Designing a minibinder against the methyltransferase RlmB

The target is the bacterial 23S rRNA (guanosine-2'-O-)-methyltransferase RlmB.

Target sequence: MNKSDSAEYLARKRFFDQLLTVYGRKPVLEALQEKGVKVHRLHLAESNKSAPILDEIISLAEAKGAEVLYHDRKALSRISKNSKQDQGVAVDLVCAGYGEYKDFLANPPRKNFELLALDGITNPQNLGMIIRSACAGEIDGILLPKQGNAKIDPLVIKASAGTLFKARLLRCDNLAEALKDFQNELPDNQCNIYGLSSHADYKIGDSLPQGANIFVLGNETDGVSKEVSQLCDKMLAIPMNNGVESLNVAVTASLLAFRKVMAG

Starting binder: MIKLEELKRMVRDLLDAVDDSDNLDDGERRVFYYYLILAYRRLNGAESLDEFSEEQLRAIFDLVREARRRIRRRRRRR

Predicted starting complex, target first:
Amino acid sequence: MNKSDSAEYLARKRFFDQLLTVYGRKPVLEALQEKGVKVHRLHLAESNKSAPILDEIISLAEAKGAEVLYHDRKALSRISKNSKQDQGVAVDLVCAGYGEYKDFLANPPRKNFELLALDGITNPQNLGMIIRSACAGEIDGILLPKQGNAKIDPLVIKASAGTLFKARLLRCDNLAEALKDFQNELPDNQCNIYGLSSHADYKIGDSLPQGANIFVLGNETDGVSKEVSQLCDKMLAIPMNNGVESLNVAVTASLLAFRKVMAG
Amino acid sequence: MIKLEELKRMVRDLLDAVDDSDNLDDGERRVFYYYLILAYRRLNGAESLDEFSEEQLRAIFDLVREARRRIRRRRRRR
Repeated sequence: MNKSDSAEYLARKRFFDQLLTVYGRKPVLEALQEKGVKVHRLHLAESNKSAPILDEIISLAEAKGAEVLYHDRKALSRISKNSKQDQGVAVDLVCAGYGEYKDFLANPPRKNFELLALDGITNPQNLGMIIRSACAGEIDGILLPKQGNAKIDPLVIKASAGTLFKARLLRCDNLAEALKDFQNELPDNQCNIYGLSSHADYKIGDSLPQGANIFVLGNETDGVSKEVSQLCDKMLAIPMNNGVESLNVAVTASLLAFRKVMAG
Repeated sequence: MIKLEELKRMVRDLLDAVDDSDNLDDGERRVFYYYLILAYRRLNGAESLDEFSEEQLRAIFDLVREARRRIRRRRRRR
């Protein structure tokens, strides 16, 4: 029975999942200029004509220790998955904190970890700002589904002020399934999943129960999906004045990431 | 037993099969593209398989086997 993946394949996939591939001349240059960027490989088309921007890209990548590889156009288009927009260049950036949520759940960094769970964050600026806040604050990781959120691209990198490369991003295929796994595999009453509501069990400044705390942030327009909302076993309020009912999701993330510092 | 040109052709044909497969999700396709391209580059830069260690050849054959298995797997969903 050959139904299980080989150990070598799993190791390749695990490493590959830590790579963020950026393509296009300007996007690649911008990514390489970000402070703290770590580069694995630079991929170039053999057919590229000499250009000052490519010389600069190559120089920056080599200065960061990247392996520079040349490919025919077909191979490069397979790496970039976008022959129309890659402009003969792609770069693999190392995001050491990237991984599958199951790996985090099996070996969490601490017992009372805190996560942001992102359900439909489609605006790249908001995604980058959320990443920045989580990395700067007291959040141990971000649950980020592979679908339904903004793609991680140079705009997200820039909005994060380069913190993307330090952040712990926990990928999942389905957010509700991931949340259920956290509920089921942690000890009884040691997994708290919070939705935001004016009708809430807790206010943002309160001391929260012991255990893991997972704060769900929803779509900028549509809020949290029904399936994920049903998994929120606790509600958290951000008290507001003047009839205001919500804040920008990135601002909310900042309040959550720094709530303990703010409380005192 | 297998010759360099034979293995190069096998990897190249497999890259085309990865292109065409309906059985691979996007993540699997990207992983196989990435590693098969690197394997092809190394094979294409060699004059014979004697330039490869047993470990290197085993890694290439494992990659080929894993890709073929997934391309040919039966799916229960439509």

All structures and outcomes here are computed predictions, and no binding was measured.

1. The binder's Tyr33 rests against target Arg78, while its Glu66 hydrogen-bonds to target Ser6 and lies near Tyr9 and the like-charged Asp5. What does Y33Q/E66D do? Predicted binding is about the same, so the starting binder remains the working design. Gln33 still meets Arg78 and Asp66 keeps a bond to Ser6, which may be enough.

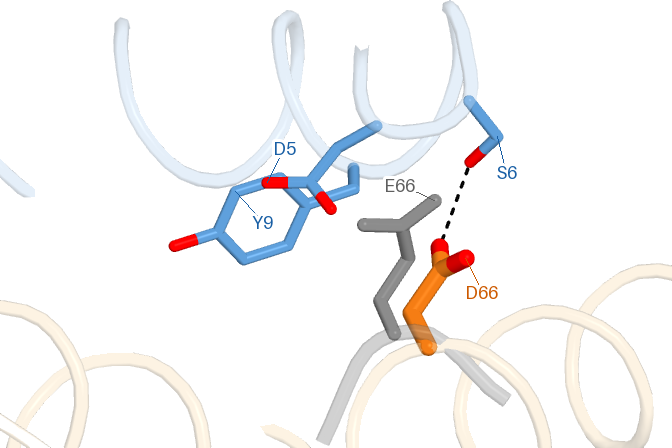
E66D beside target Asp5, Ser6 and Tyr9, with the old side chain gray, the new one orange and target residues blue. Here and below, any dashes link polar atoms that lie close in one sampled model; the discussion ignores those that don't recur across predictions.

2. Binder Val31 touches target Phe16, and binder Arg70 contacts Tyr9 and forms a salt bridge with Asp5. How does V31Y/R70H compare? It is superior by the score and becomes the working design. Tyr31 spreads across target Tyr9, Arg12, Lys13 and Phe16, hydrogen-bonding to Arg12, while His70 trades the salt bridge for a hydrogen bond to Tyr9. The larger ring plausibly covers more surface, though either replacement could be responsible.

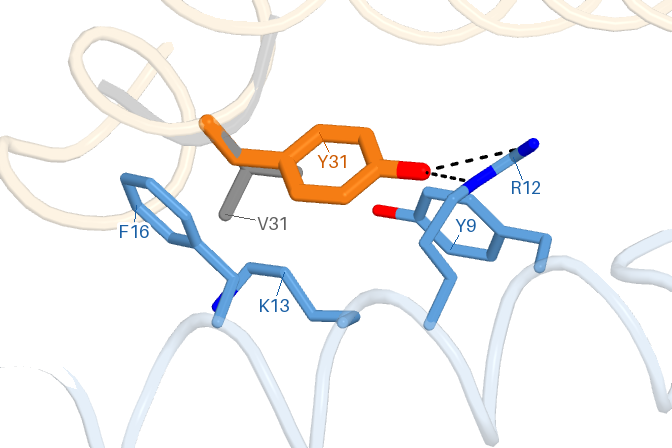
V31Y with target Tyr9, Arg12, Lys13 and Phe16.

3. The binder's Tyr35 lies against target Arg12 and Phe16, and its Arg41 meets target Leu69 and bonds to the Tyr70 backbone. Does Y35W/R41P help or hurt? Predicted binding is much weaker. Trp35 contacts Arg12 and Phe15, but Pro41 merely grazes His71. Proline cannot supply arginine's hydrogen bond and may distort the binder's second helix.

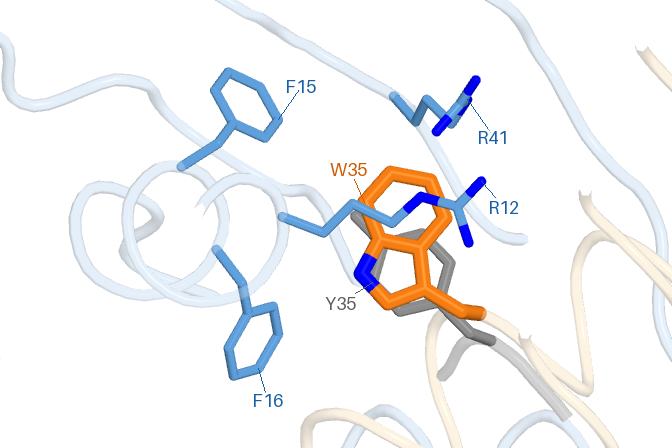
Y35W with target Arg12, Phe15, Phe16 and Arg41.

4. Binder Leu38 only brushes target Arg41 and Leu69, and binder Glu66 now leans on Tyr9. What follows from L38K/E66A? The pair is predicted to destabilize the complex greatly. Neither new residue holds a steady contact, and binder Tyr34 loses its bond to target Asp92. A lysine near the target's Arg41 may be repelled, and alanine seems too short to reach Tyr9.

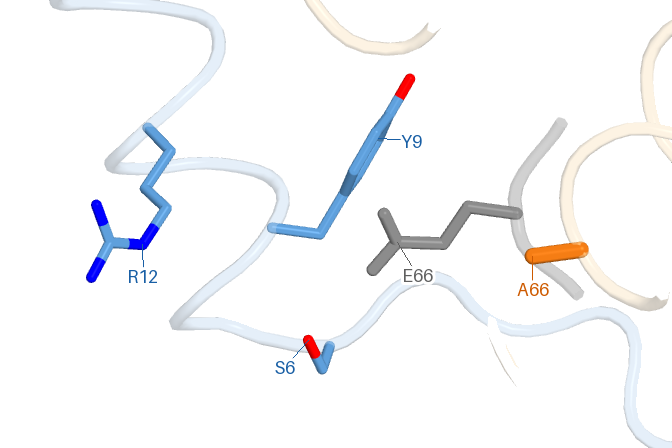
E66A with target Ser6, Tyr9 and Arg12.

5. Binder Tyr31 covers the target patch from Tyr9 to Phe16, and binder Arg69 hydrogen-bonds to Ser4. Where does Y31M/R69Q stand? It is level by the score and is not adopted. Met31 retains Tyr9, Arg12 and Phe16, suggesting that a long, flexible side chain can stand in for the ring. Gln69 loses touch with the target, and binder Tyr34 loses Asp92, but new salt bridges to target Lys13 and Lys81 may compensate.

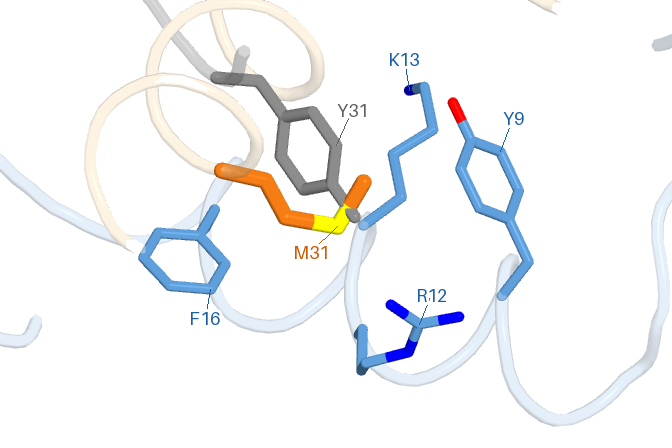
Y31M with target Tyr9, Arg12, Lys13 and Phe16.

6. The binder's Tyr31 and Tyr35 both contact target Arg12 and Phe16. What if they become aliphatic, in Y31L/Y35I? Predicted binding is weaker. Leu31 no longer reaches Arg12, and Ile35 no longer reaches Phe16. These shorter, branched side chains probably cover the patch less fully.

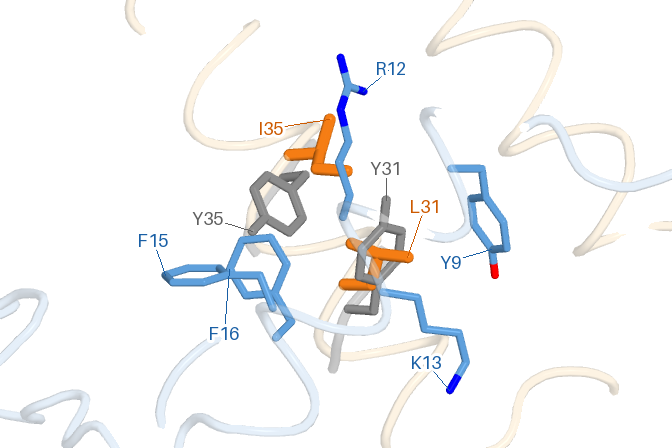
Y31L/Y35I with target Tyr9, Arg12, Lys13, Phe15 and Phe16.

7. Binder Phe32 sits against target Tyr9, close to where binder Tyr35 meets Arg12 and Phe16. How does F32Y/Y35Q fare? This candidate is inferior by the score. Tyr32 only skims Tyr9, Gln35 has no lasting partner, and binder His70 loses its bond to Tyr9. The likely cost is lost aromatic packing.

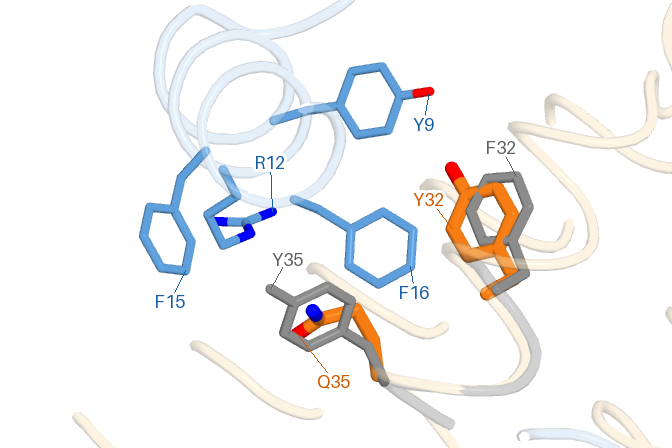
F32Y/Y35Q with target Tyr9, Arg12, Phe15 and Phe16.

8. Binder Tyr33 touches target Arg78, and binder Ile37 nestles among Ala75, Arg78 and Ile79. What comes of Y33Q/I37V? It is predicted to strengthen binding and becomes the working design. Gln33 now hydrogen-bonds to target Lys81, and Val37 keeps isoleucine's partners. The new bond may help, but Y33Q was also part of the neutral first candidate, so it cannot be credited alone.

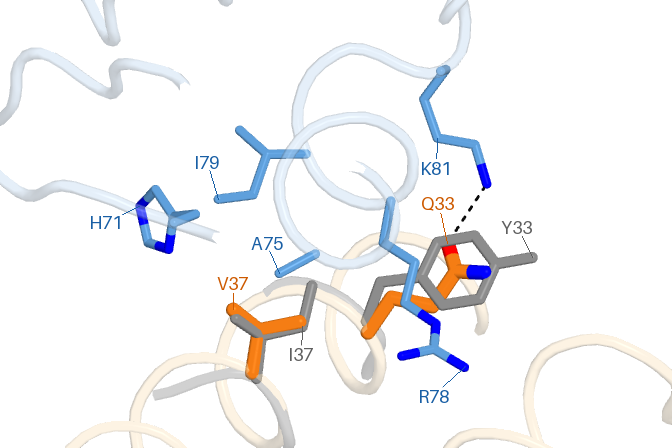
Y33Q/I37V with target His71, Ala75, Arg78, Ile79 and Lys81.

9. Binder Phe32 contacts target Tyr9, while binder Tyr34 lies against Phe16 and His43 and hydrogen-bonds to target Arg41 and Asp92. What is the effect of F32Q/Y34F? The candidate is far inferior by the score, and its position on the target becomes uncertain. That leaves no reliable contacts to read, but losing the hydroxyl at 34, the ring at 32, or both could explain it.

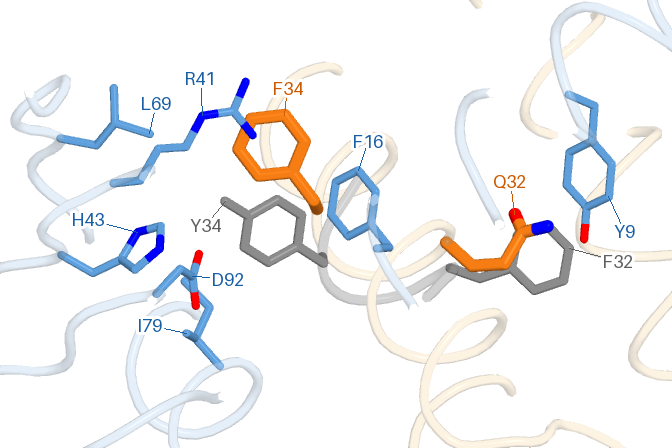
F32Q/Y34F with target Tyr9, Phe16, Arg41, His43, Leu69, Ile79 and Asp92.

10. Binder Leu15, in the first helix, touches target Arg78, and binder Tyr35 still meets Arg12 and Phe16. How does L15W/Y35I turn out? It is predicted to weaken binding. Trp15 stays on Arg78, but Ile35 makes no stable contact, and binder Asp16 loses its salt bridge to target Lys74. Tryptophan's bulk may shift the helix, or the missing tyrosine may be the main cost.

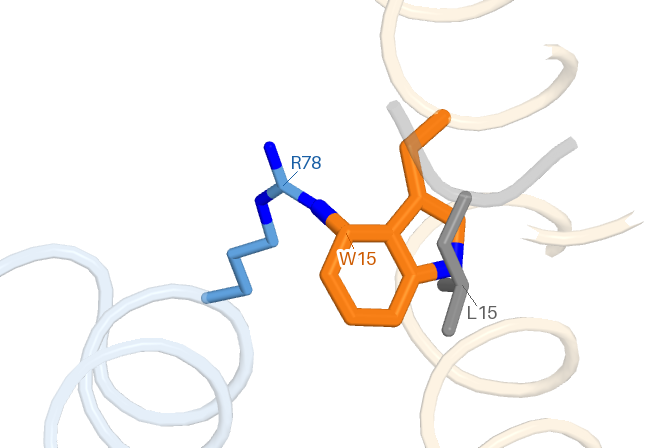
L15W with target Arg78.

11. The binder's Asp19 forms a salt bridge with target Arg78, and its Glu66 bonds to Ser6 and touches Tyr9. What happens with D19E/E66L? Predicted binding is far weaker. Glu19 hardly reaches Arg78, Leu66 keeps only Tyr9, and binder Gln33 loses Lys81. The salt bridge may depend on length as well as charge, and leucine cannot hydrogen-bond through its side chain.

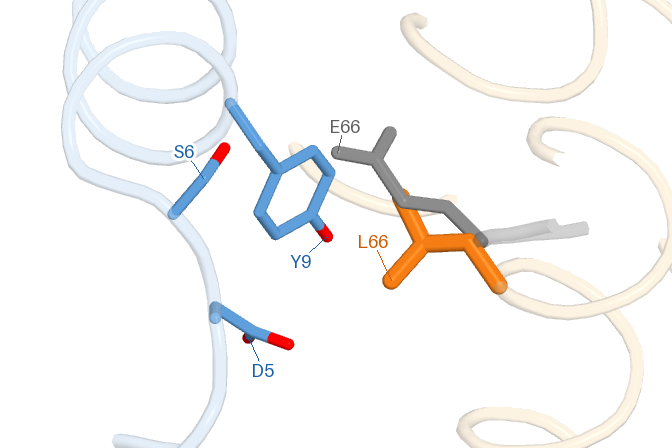
E66L with target Asp5, Ser6 and Tyr9.

12. Binder Glu28 lightly touches target Tyr9 and Lys13, and binder Arg29 just reaches Lys81. Does E28I/R29W matter? It is predicted to destabilize the complex severely, and no dependable binding arrangement emerges. Such faint original contacts do not explain the drop, though replacing charged residues with hydrophobic ones might disturb the binder itself.

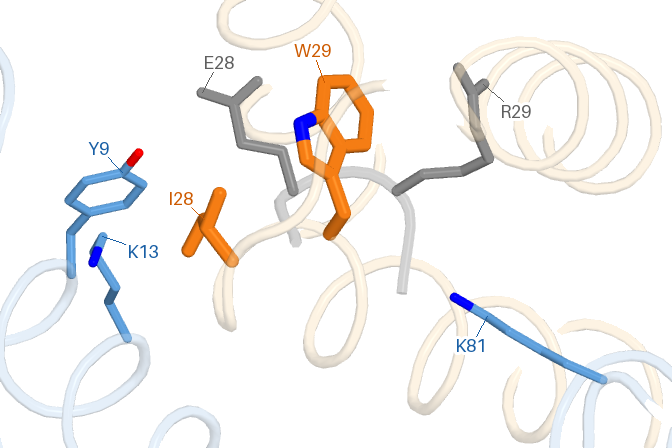
E28I/R29W with target Tyr9, Lys13 and Lys81.

13. Binder Gln33 bonds to target Lys81, and binder Val37 sits among Ala75, Arg78 and Ile79. What does Q33G/V37I bring? Predicted binding hardly changes, and the working design stays. Gly33 makes no steady contact, while Ile37 keeps the same neighbors as valine. The bond to Lys81 therefore appears dispensable, at least with isoleucine at 37.

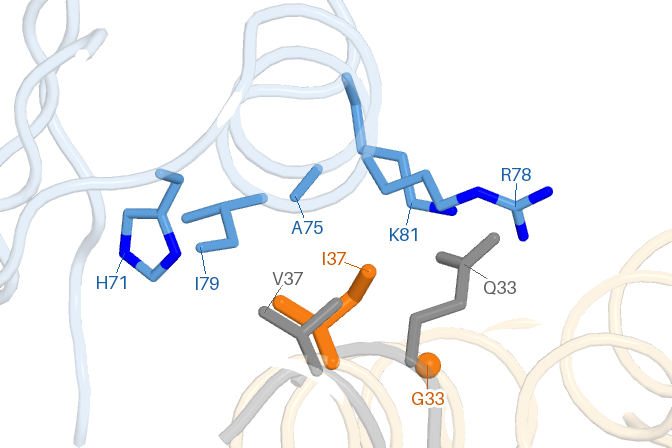
Q33G/V37I with target His71, Ala75, Arg78, Ile79 and Lys81.

14. Binder Gly27 grazes target Lys13 and Phe16, and binder Val37 contacts Ala75, Arg78 and Ile79. How does G27D/V37T compare? The score shows no real difference, so it is not carried forward. Asp27 gains a salt bridge to target Lys146, while Thr37 keeps Ala75 and Ile79 but loses Arg78. The effects may cancel, or both may be small.

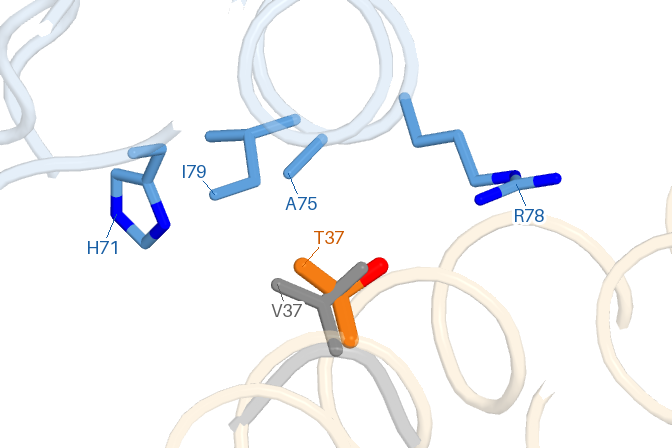
V37T with target His71, Ala75, Arg78 and Ile79.

The best design is candidate 8, which carries V31Y/Y33Q/I37V/R70H. It is superior to the start by the score, and its interface is confidently predicted.

Final binder: MIKLEELKRMVRDLLDAVDDSDNLDDGERRYFQYYLVLAYRRLNGAESLDEFSEEQLRAIFDLVREARRHIRRRRRRR

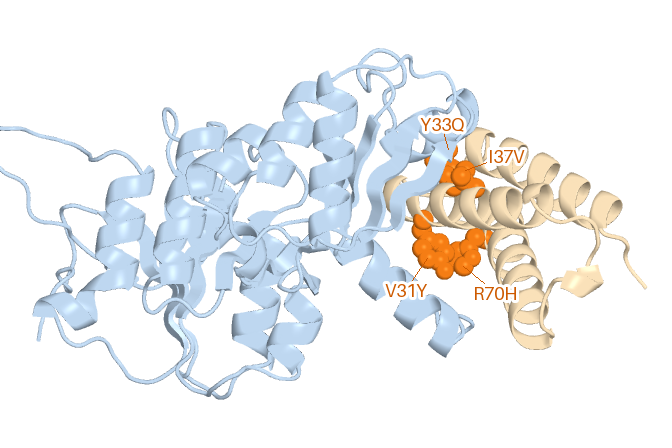
The whole final complex, with the target pale blue, the binder pale orange and side chains that differ from the start as orange spheres.

Because replacements came in pairs, lessons about single positions are inferences. The predictions favor an aromatic face on the binder's second helix: Tyr31 (or perhaps methionine), Phe32 and Tyr35 against the target's Tyr9, Arg12 and Phe16, with Tyr34 bonding to target Arg41 and Asp92. Binder position 37 suits a branched side chain such as valine, isoleucine or threonine beside target Ala75 and Ile79, and position 33 is tolerant.

Around this core, the predictions favor binder Asp16 and Asp19 facing target Lys74 and Arg78, binder Arg41 reaching the target's Tyr70 backbone, an acidic residue at 66 near target Ser6, and His70 against target Tyr9. They disfavor the candidates that replace Tyr35, remove the Tyr34 hydroxyl, introduce Trp15, Lys38 or Pro41, or put hydrophobic residues at 28 and 29 or at 66.